# Variants of a nanobody designed against L-rhamnose 1-epimerase

The target is a bacterial L-rhamnose 1-epimerase: MKRFGSVVRLRPEKEAEYRQLHAEVWPQVLDRITRSNIRNFTIFLRDGLLFSYLEYVGSDYDADMEAIAQDPHTREWWALTDLCQERMATSPDSQWAPMEQVFHHD

The starting nanobody, numbered sequentially along its chain, is: EVQLVESGGGLVQPGRSLTLSCAASGFTAEDALMGWYRQAPGKQRELVAAIHLGYTDYADSVKGRFTISRDNAKNSIYLQMNSLRPEDTALYYCAADPDLFPYNKSYWGQGTQVTVSS

Predicted structure:
């Protein structure tokens, strides 16, 4: 199992839209996440920052991520959510900036 | 190899129009989050316009004046800039995220300068 944390800025004028989208995430998007061996996918919001956490429990990460990348429902979903988000100024080379894990306890 | 090549910048008078182009290679533009960003001297880079799968969005400062579009046959995006103002003076960058979350990597062009002055 691998744990991933990431951060992105939420555009302030898009907060209501972002919250509405995540109140009723499309069933096909949720299903694709589950079938790609992602568990406990959680997004926190504070001070204009979105913090994501997920656990990967599969054995072929590249294949599972490719399946997400090719899913037409997931592609349309992220087209809407990505427009609500803004790259961190300190991480211009990625939309979601990866975070270093500094502690874990089972 | 992913490449983004901007063109179309220049010196124009206030009130005039300019079209920026960004040719993409190494990925399919239709499948990517793509957009235009600008950076004026002494300021941080800011979003101007974005396009993803037919959804578009704009910074408030350019709404109604600028239009982003994509030509899938040329694997390119465009920024039509109308009613240009001196405040639009900046280095304009094309950006693309061809990969999806969680490891979406962003790619940037080298930028094309737009200068609006009398």
């Amino acid at each position: 199992m691998k744990r991933f944390g990431s951060v992105v800025r939420l555009r302030p004028e898009k907060e209501a839209e972002y919250r509405q989208l995540h109140a009723e995430v499309w069933p096909q998007v949720l299903d694709r996440i589950t079938r790609s061996n992602i568990r406990n996918f959680t997004i926190f919001l504070r001070d204009g920052l979105l913090f994501s956490y997920l656990e990967y429990v599969g054995s072929d990460y590249d294949a599972d991520m490719e399946a997400i990348a090719q899913d037409p429902h997931t592609r349309e979903w992220w087209a809407l959510t990505d427009l609500c988000q803004e790259r961190m100024a300190t991480s211009p080379d990625s939309q979601w900036a990866p975070m270093e894990q500094v502690f874990h306890h089972d | 190899e992913v490449q983004l090549v901007e063109s179309g910048g220049g010196l124009v008078q206030p009130g005039r129009s300019l079209t920026l182009s960004c040719a993409a290679s190494g990925f399919t533009a239709e499948d990517a989050l793509m957009g235009w960003y600008r950076q004026a001297p002494g300021k941080q880079r800011e979003l101007v316009a974005a396009i993803h799968l037919g959804y578009t969005d704009y910074a408030d400062s350019v709404k109604g004046r600028f239009t982003i579009s994509r030509d899938n046959a040329k694997n390119s995006i465009y920024l039509q800039m109308n009613s240009l103002r001196p405040e639009d003076t900046a280095l304009y960058y094309c950006a693309a995220d061809p990969d999806l979350f969680p490891y979406n990597k962003s790619y940037w062009g080298q930028g094309t300068q737009v200068t609006v002055s009398s």

All structures and binding effects described here are computed predictions, not experimental measurements.

## 1. G54R and D99R

Combining G54R in CDR2 with D99R in CDR3 gives a large predicted gain. Neither original residue has a steady contact with the target. Arg54 now forms a salt bridge with target Glu76, while Arg99 pairs with target Asp82, lies against Trp78 and hydrogen-bonds to Gln95. Nearby, binder His52 gains contact with target Trp78 as binder Leu100 and Phe101 lose it.

Positive side chains probably suit the acidic residues of this target helix, although the gain cannot be assigned to either swap alone. This variant becomes the baseline.

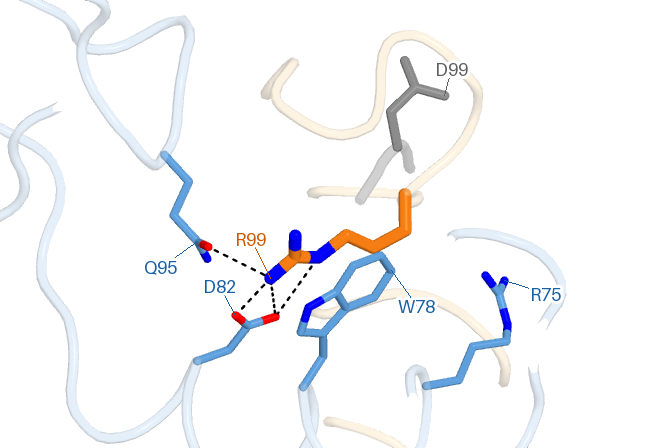
D99R near target Arg75, Trp78, Asp82 and Gln95, with the old side chain in gray, the new one in orange and target residues in blue. These views use one predicted model apiece and draw its polar contacts as dashes; only those that persist from model to model count as bonds in the text.

## 2. N104S

The CDR3 swap N104S makes a poorer predicted binder. Asn104 hydrogen-bonds to the backbone of target Gln95 and Trp96 and rests against Trp96, whereas serine only grazes this loop. Binder Asp97 also loses its bonds to target Arg87 and Gln95. Asparagine's reach and amide group may help hold CDR3 in place, and the baseline keeps it.

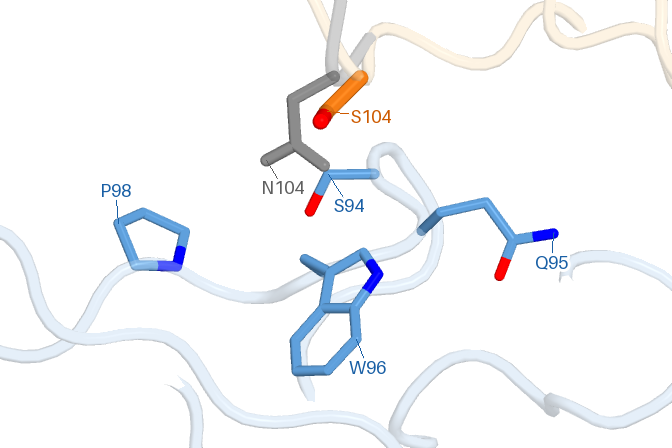
N104S beside target Ser94, Gln95, Trp96 and Pro98.

## 3. Y55I

With Y55I in CDR2, the modelled interaction gets much weaker. Tyr55 lies across target Glu76, Ala79 and Leu80 and hydrogen-bonds to Glu76. The variant cannot be placed reliably on the target, so its contacts are unknown, but a short, branched side chain probably cannot cover the helix as the flat ring does. Tyrosine stays.

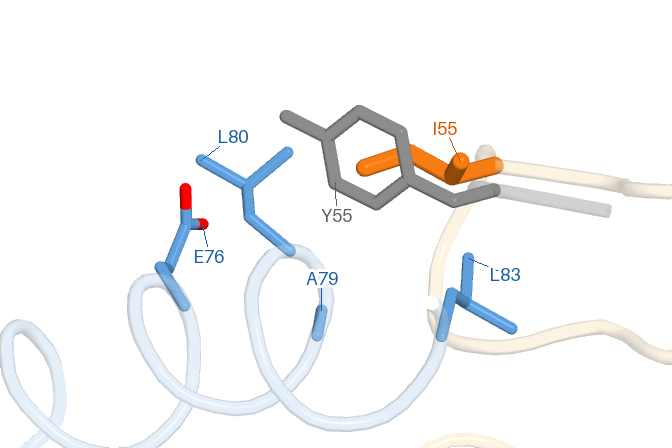
Y55I with target Glu76, Ala79, Leu80 and Leu83.

## 4. L33P and D57L

Pairing L33P in CDR1 with D57L in CDR2 brings a large predicted loss. In the baseline, Leu33 touches target Asp82, and Asp57 forms salt bridges with target Arg11 and Lys14. No dependable complex emerges for the variant. Proline may distort the binder's backbone, and leucine cannot pair with a charge, but this variant does not separate those effects. Neither swap is kept.

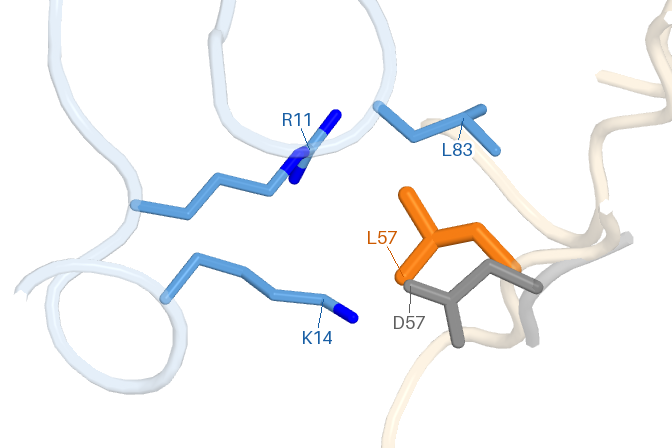
D57L near target Arg11, Lys14 and Leu83.

## 5. R54H and R99V

The variant carrying R54H and R99V is predicted to bind more weakly. In place of a salt bridge, His54 makes only glancing contact with target Glu76. Val99 keeps none of arginine's contacts with target Trp78, Asp82 and Gln95. New packing by binder Leu100 and Phe101 apparently does not make up for the lost charge pairing. Both arginines remain in the baseline.

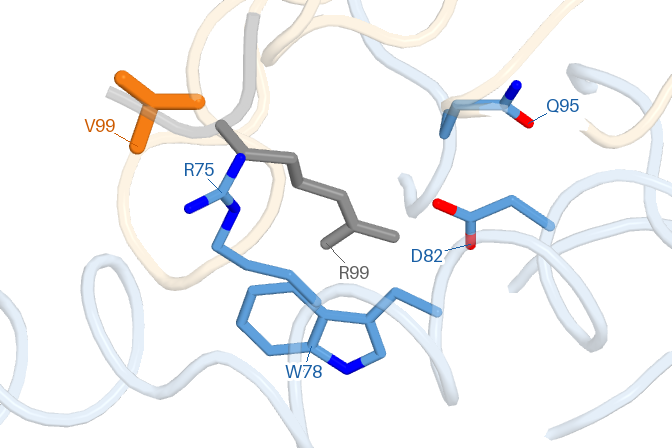
R99V with target Arg75, Trp78, Asp82 and Gln95.

## 6. A50Y

A50Y, in CDR2, yields a far poorer predicted binder and is dropped. Ala50 only brushes target Leu83, yet tyrosine here leaves the binding arrangement uncertain. A lightly contacting position need not have room to spare, and the bulky ring may crowd the target helix or neighbouring binder residues.

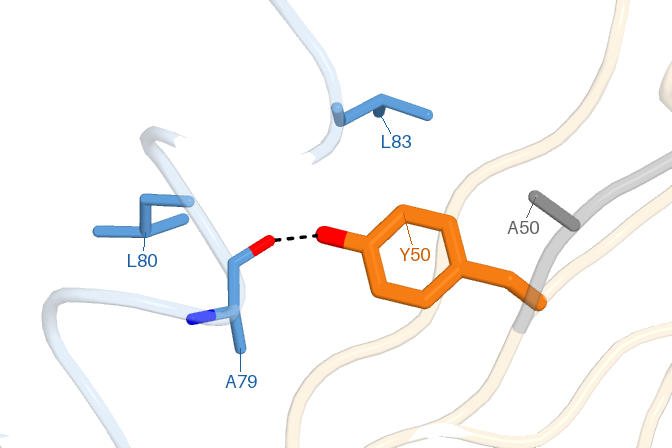
A50Y beside target Ala79, Leu80 and Leu83.

## 7. L53D

Predicted binding is essentially unchanged by L53D in CDR2. Leu53 sits against target Glu76 and Ala79, while aspartate scarcely reaches Ala79. Binder Tyr55 loses its hydrogen bond to target Glu76 but gains contact with Leu83, and binder His52 and Pro98 pick up target Asp82 and Arg75, respectively. These shifts may balance one another. The baseline retains leucine.

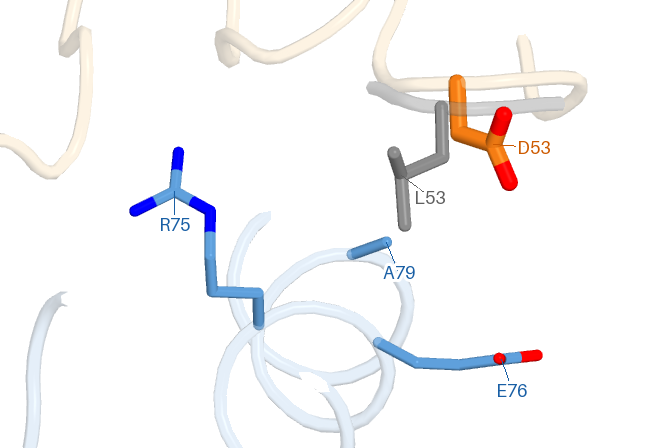
L53D near target Arg75, Glu76 and Ala79.

## 8. S106N

A large predicted loss follows the CDR3 swap S106N. Ser106 fits against target Arg87 and Asp93, with a hydrogen bond to Arg87 and a backbone-to-backbone bond with Asp93. The asparagine variant has no trustworthy bound structure and is discarded. Both residues are polar, so the difficulty may be the extra bulk where the chains approach closely.

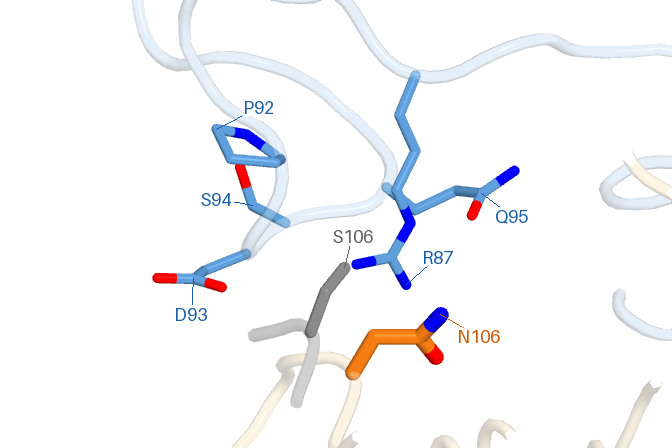
S106N with target Arg87, Pro92, Asp93, Ser94 and Gln95.

## 9. D57L and R99Y

Together, D57L and R99Y leave the modelled interaction about as strong as before. Leu57 gives up the salt bridges to target Arg11 and Lys14 but packs against Arg11. Tyr99 has no lasting contact where arginine engages target Trp78, Asp82 and Gln95, and binder Ser106 gains a hydrogen bond to the backbone of target Ser94. The contacts do not readily explain why losing the charge pairs costs so little. The baseline stands.

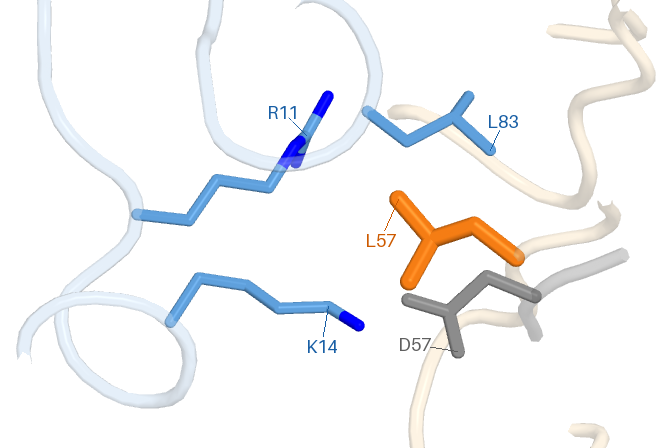
D57L alongside target Arg11, Lys14 and Leu83.

## 10. F101R and N104H

With F101R and N104H, both in CDR3, the nanobody is a poorer predicted binder. Phe101 contacts target Asp62, whereas Arg101 lies against target Met65. His104 only skims target residues 93 to 95, without asparagine's hydrogen bonds, and binder Asp97 loses its bond to target Gln95. The resemblance to N104S suggests that position 104 contributes, though F101R may too. Neither is carried forward.

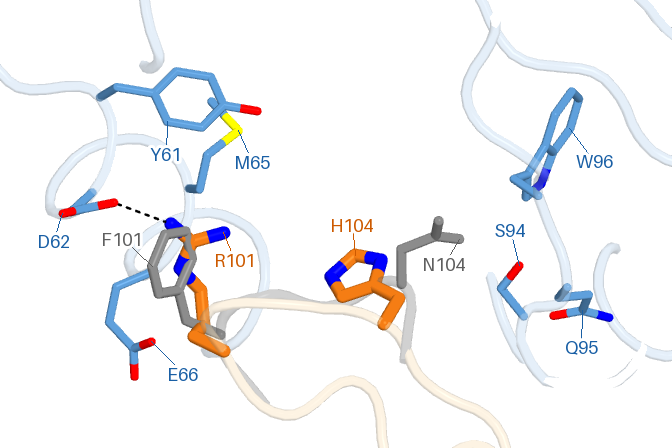
N104H and F101R with target Tyr61, Asp62, Met65, Glu66, Ser94, Gln95 and Trp96.

## 11. R99Y

On its own, R99Y produces a predicted loss, so arginine stays. Tyrosine again fails to replace the salt bridge to target Asp82 or the contacts with Trp78 and Gln95, although binder Leu100 moves onto Trp78. This isolates a contribution from Arg99, plausibly through its charge and reach. It also suggests that D57L offsets the loss in variant 9, making proline the likelier cause of the loss in variant 4.

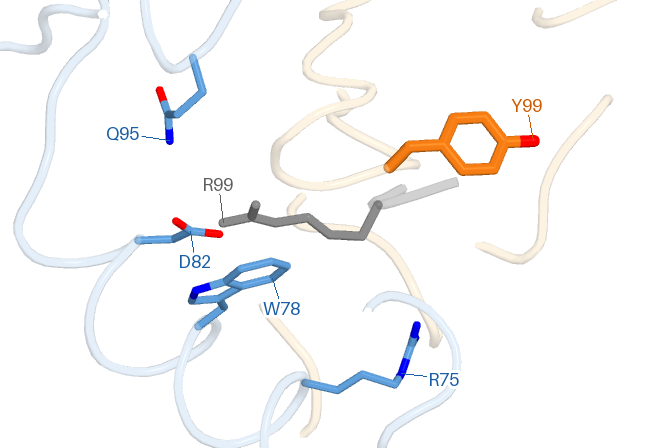
R99Y near target Arg75, Trp78, Asp82 and Gln95.

## 12. L33V and D97G

The modelled interaction becomes far weaker when L33V in CDR1 accompanies D97G in CDR3. Leu33 normally meets target Asp82, while Asp97 forms a salt bridge with target Arg87 and a hydrogen bond to Gln95. The variant finds no convincing placement and is set aside. Valine has less reach, and glycine removes the charge and may loosen the loop, so either swap could be responsible.

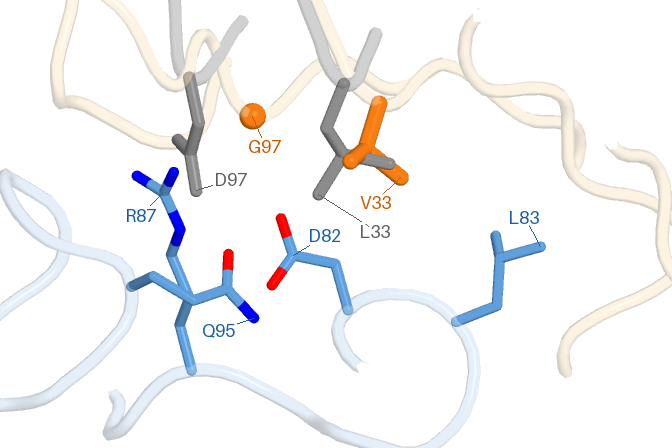
L33V and D97G with target Asp82, Leu83, Arg87 and Gln95.

## 13. S106K

The S106K variant is predicted to bind much more weakly. Lysine still touches target Arg87, but puts a positive charge beside it and loses serine's hydrogen bonds to Arg87 and Asp93. Binder Tyr37, Asp97 and Asn104 also lose hydrogen bonds, to target Arg87, Gln95 and Trp96, respectively. Taken with S106N, this suggests a site that needs a small residue, with repulsion adding to the cost here. Serine is retained.

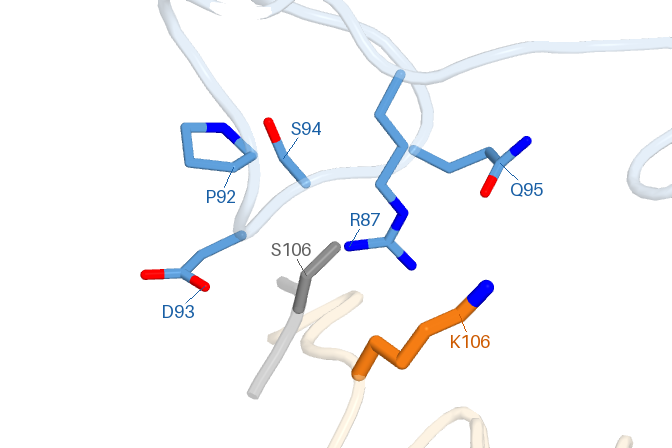
S106K beside target Arg87, Pro92, Asp93, Ser94 and Gln95.

## 14. Y55W

Y55W results in a large predicted loss and is not adopted. Tryptophan is aromatic, but its position is too uncertain to compare with tyrosine's contacts on target Glu76, Ala79 and Leu80. Since isoleucine also fares badly, hydrophobicity alone seems insufficient. Tyrosine's shape may matter more than its hydrogen bond, which variant 7 loses without an overall penalty.

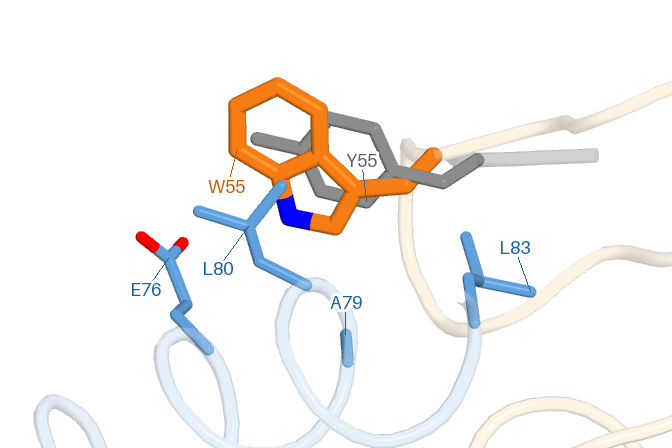
Y55W near target Glu76, Ala79, Leu80 and Leu83.

## 15. R99Y and N104V

Combining R99Y with N104V gives a much poorer predicted binder. The swaps remove the side chains that pair with target Asp82 and bond to the backbone of target Trp96, and no reliable complex remains. The loss is greater than with R99Y alone, suggesting that valine, with no polar side-chain group, adds its own cost. The baseline is unchanged.

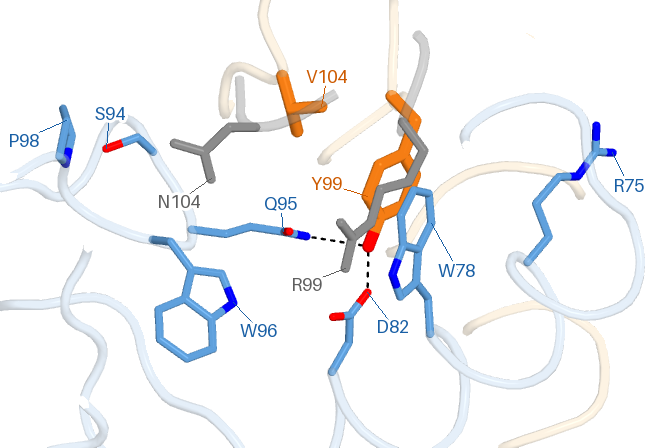
R99Y and N104V with target Arg75, Trp78, Asp82, Ser94, Gln95, Trp96 and Pro98.

## 16. Y103F

Y103F, in CDR3, gives a predicted gain. Tyr103 contacts only target Met65, whereas phenylalanine also reaches Ile68, Ala69 and Trp78. Removing the hydroxyl probably lets the ring settle into this nonpolar patch without burying a polar group. The backbones of binder Pro98 and Arg99 also gain hydrogen bonds to target Arg75, and binder Phe101 meets target Glu66. This variant becomes the baseline.

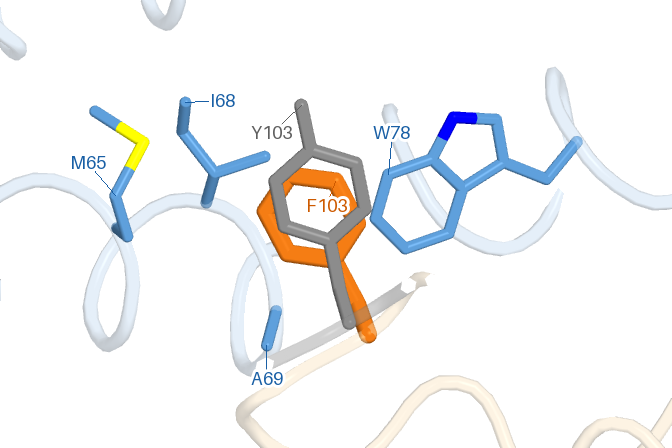
Y103F with target Met65, Ile68, Ala69 and Trp78.

## 17. D31Y

With D31Y in CDR1, the modelled interaction gets stronger, and the swap is kept. Asp31 hydrogen-bonds through its backbone to target Arg75, while tyrosine has no persistent target contact. The bonds from binder Pro98 and Arg99 to Arg75 disappear as well. The contacts do not explain this gain.

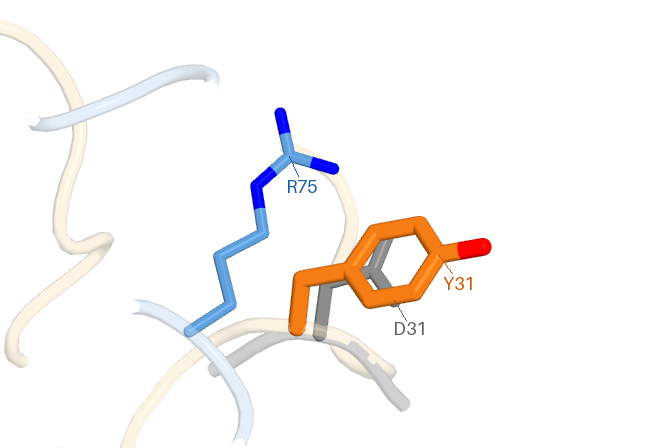
D31Y beside target Arg75.

## The resulting design

The best design carries D31Y, G54R, D99R and Y103F. It is predicted to bind much more tightly than the starting nanobody, and its interface is modelled with confidence.

Its sequence is: EVQLVESGGGLVQPGRSLTLSCAASGFTAEYALMGWYRQAPGKQRELVAAIHLRYTDYADSVKGRFTISRDNAKNSIYLQMNSLRPEDTALYYCAADPRLFPFNKSYWGQGTQVTVSS

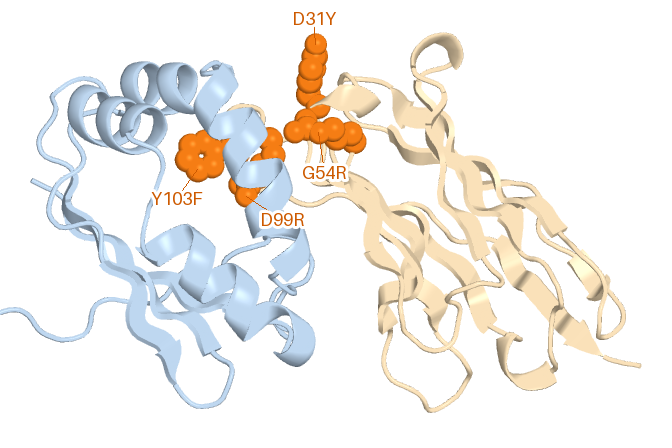
The final complex, with the target in pale blue, the binder in pale orange and side chains that differ from the start as orange spheres.

## What the predictions favor at this site

Along the target helix bearing Glu76 and Asp82, the predictions favor long, positive side chains combined with close packing. Binder Arg54 and Arg99 supply the charges, although only Arg99 is tested alone. Tyr55 covers target Ala79 and Leu80, and neither isoleucine nor tryptophan can stand in for it. Binder Leu33 and His52 add contact with the same helix, and position 50 appears to need a small residue.

At the target loop from Arg87 to Trp96, they favor precisely sized polar groups: a small serine at binder position 106, an asparagine at 104 and probably an acidic residue at 97. Framework residues Tyr37 and Trp108 of the binder also engage target Arg87. The patch formed by target Met65, Ile68 and Trp78 instead prefers a nonpolar ring at binder position 103.

Binder positions 53 and 57 seem more tolerant, and tyrosine is favored over aspartate at 31 for reasons that remain unclear. The predictions argue against bulk at 50 or 106, a positive charge beside target Arg87, and replacing binder Tyr55, Arg99 or Asn104. Proline or valine at 33 and glycine at 97 also warrant caution, though that evidence comes only from paired swaps.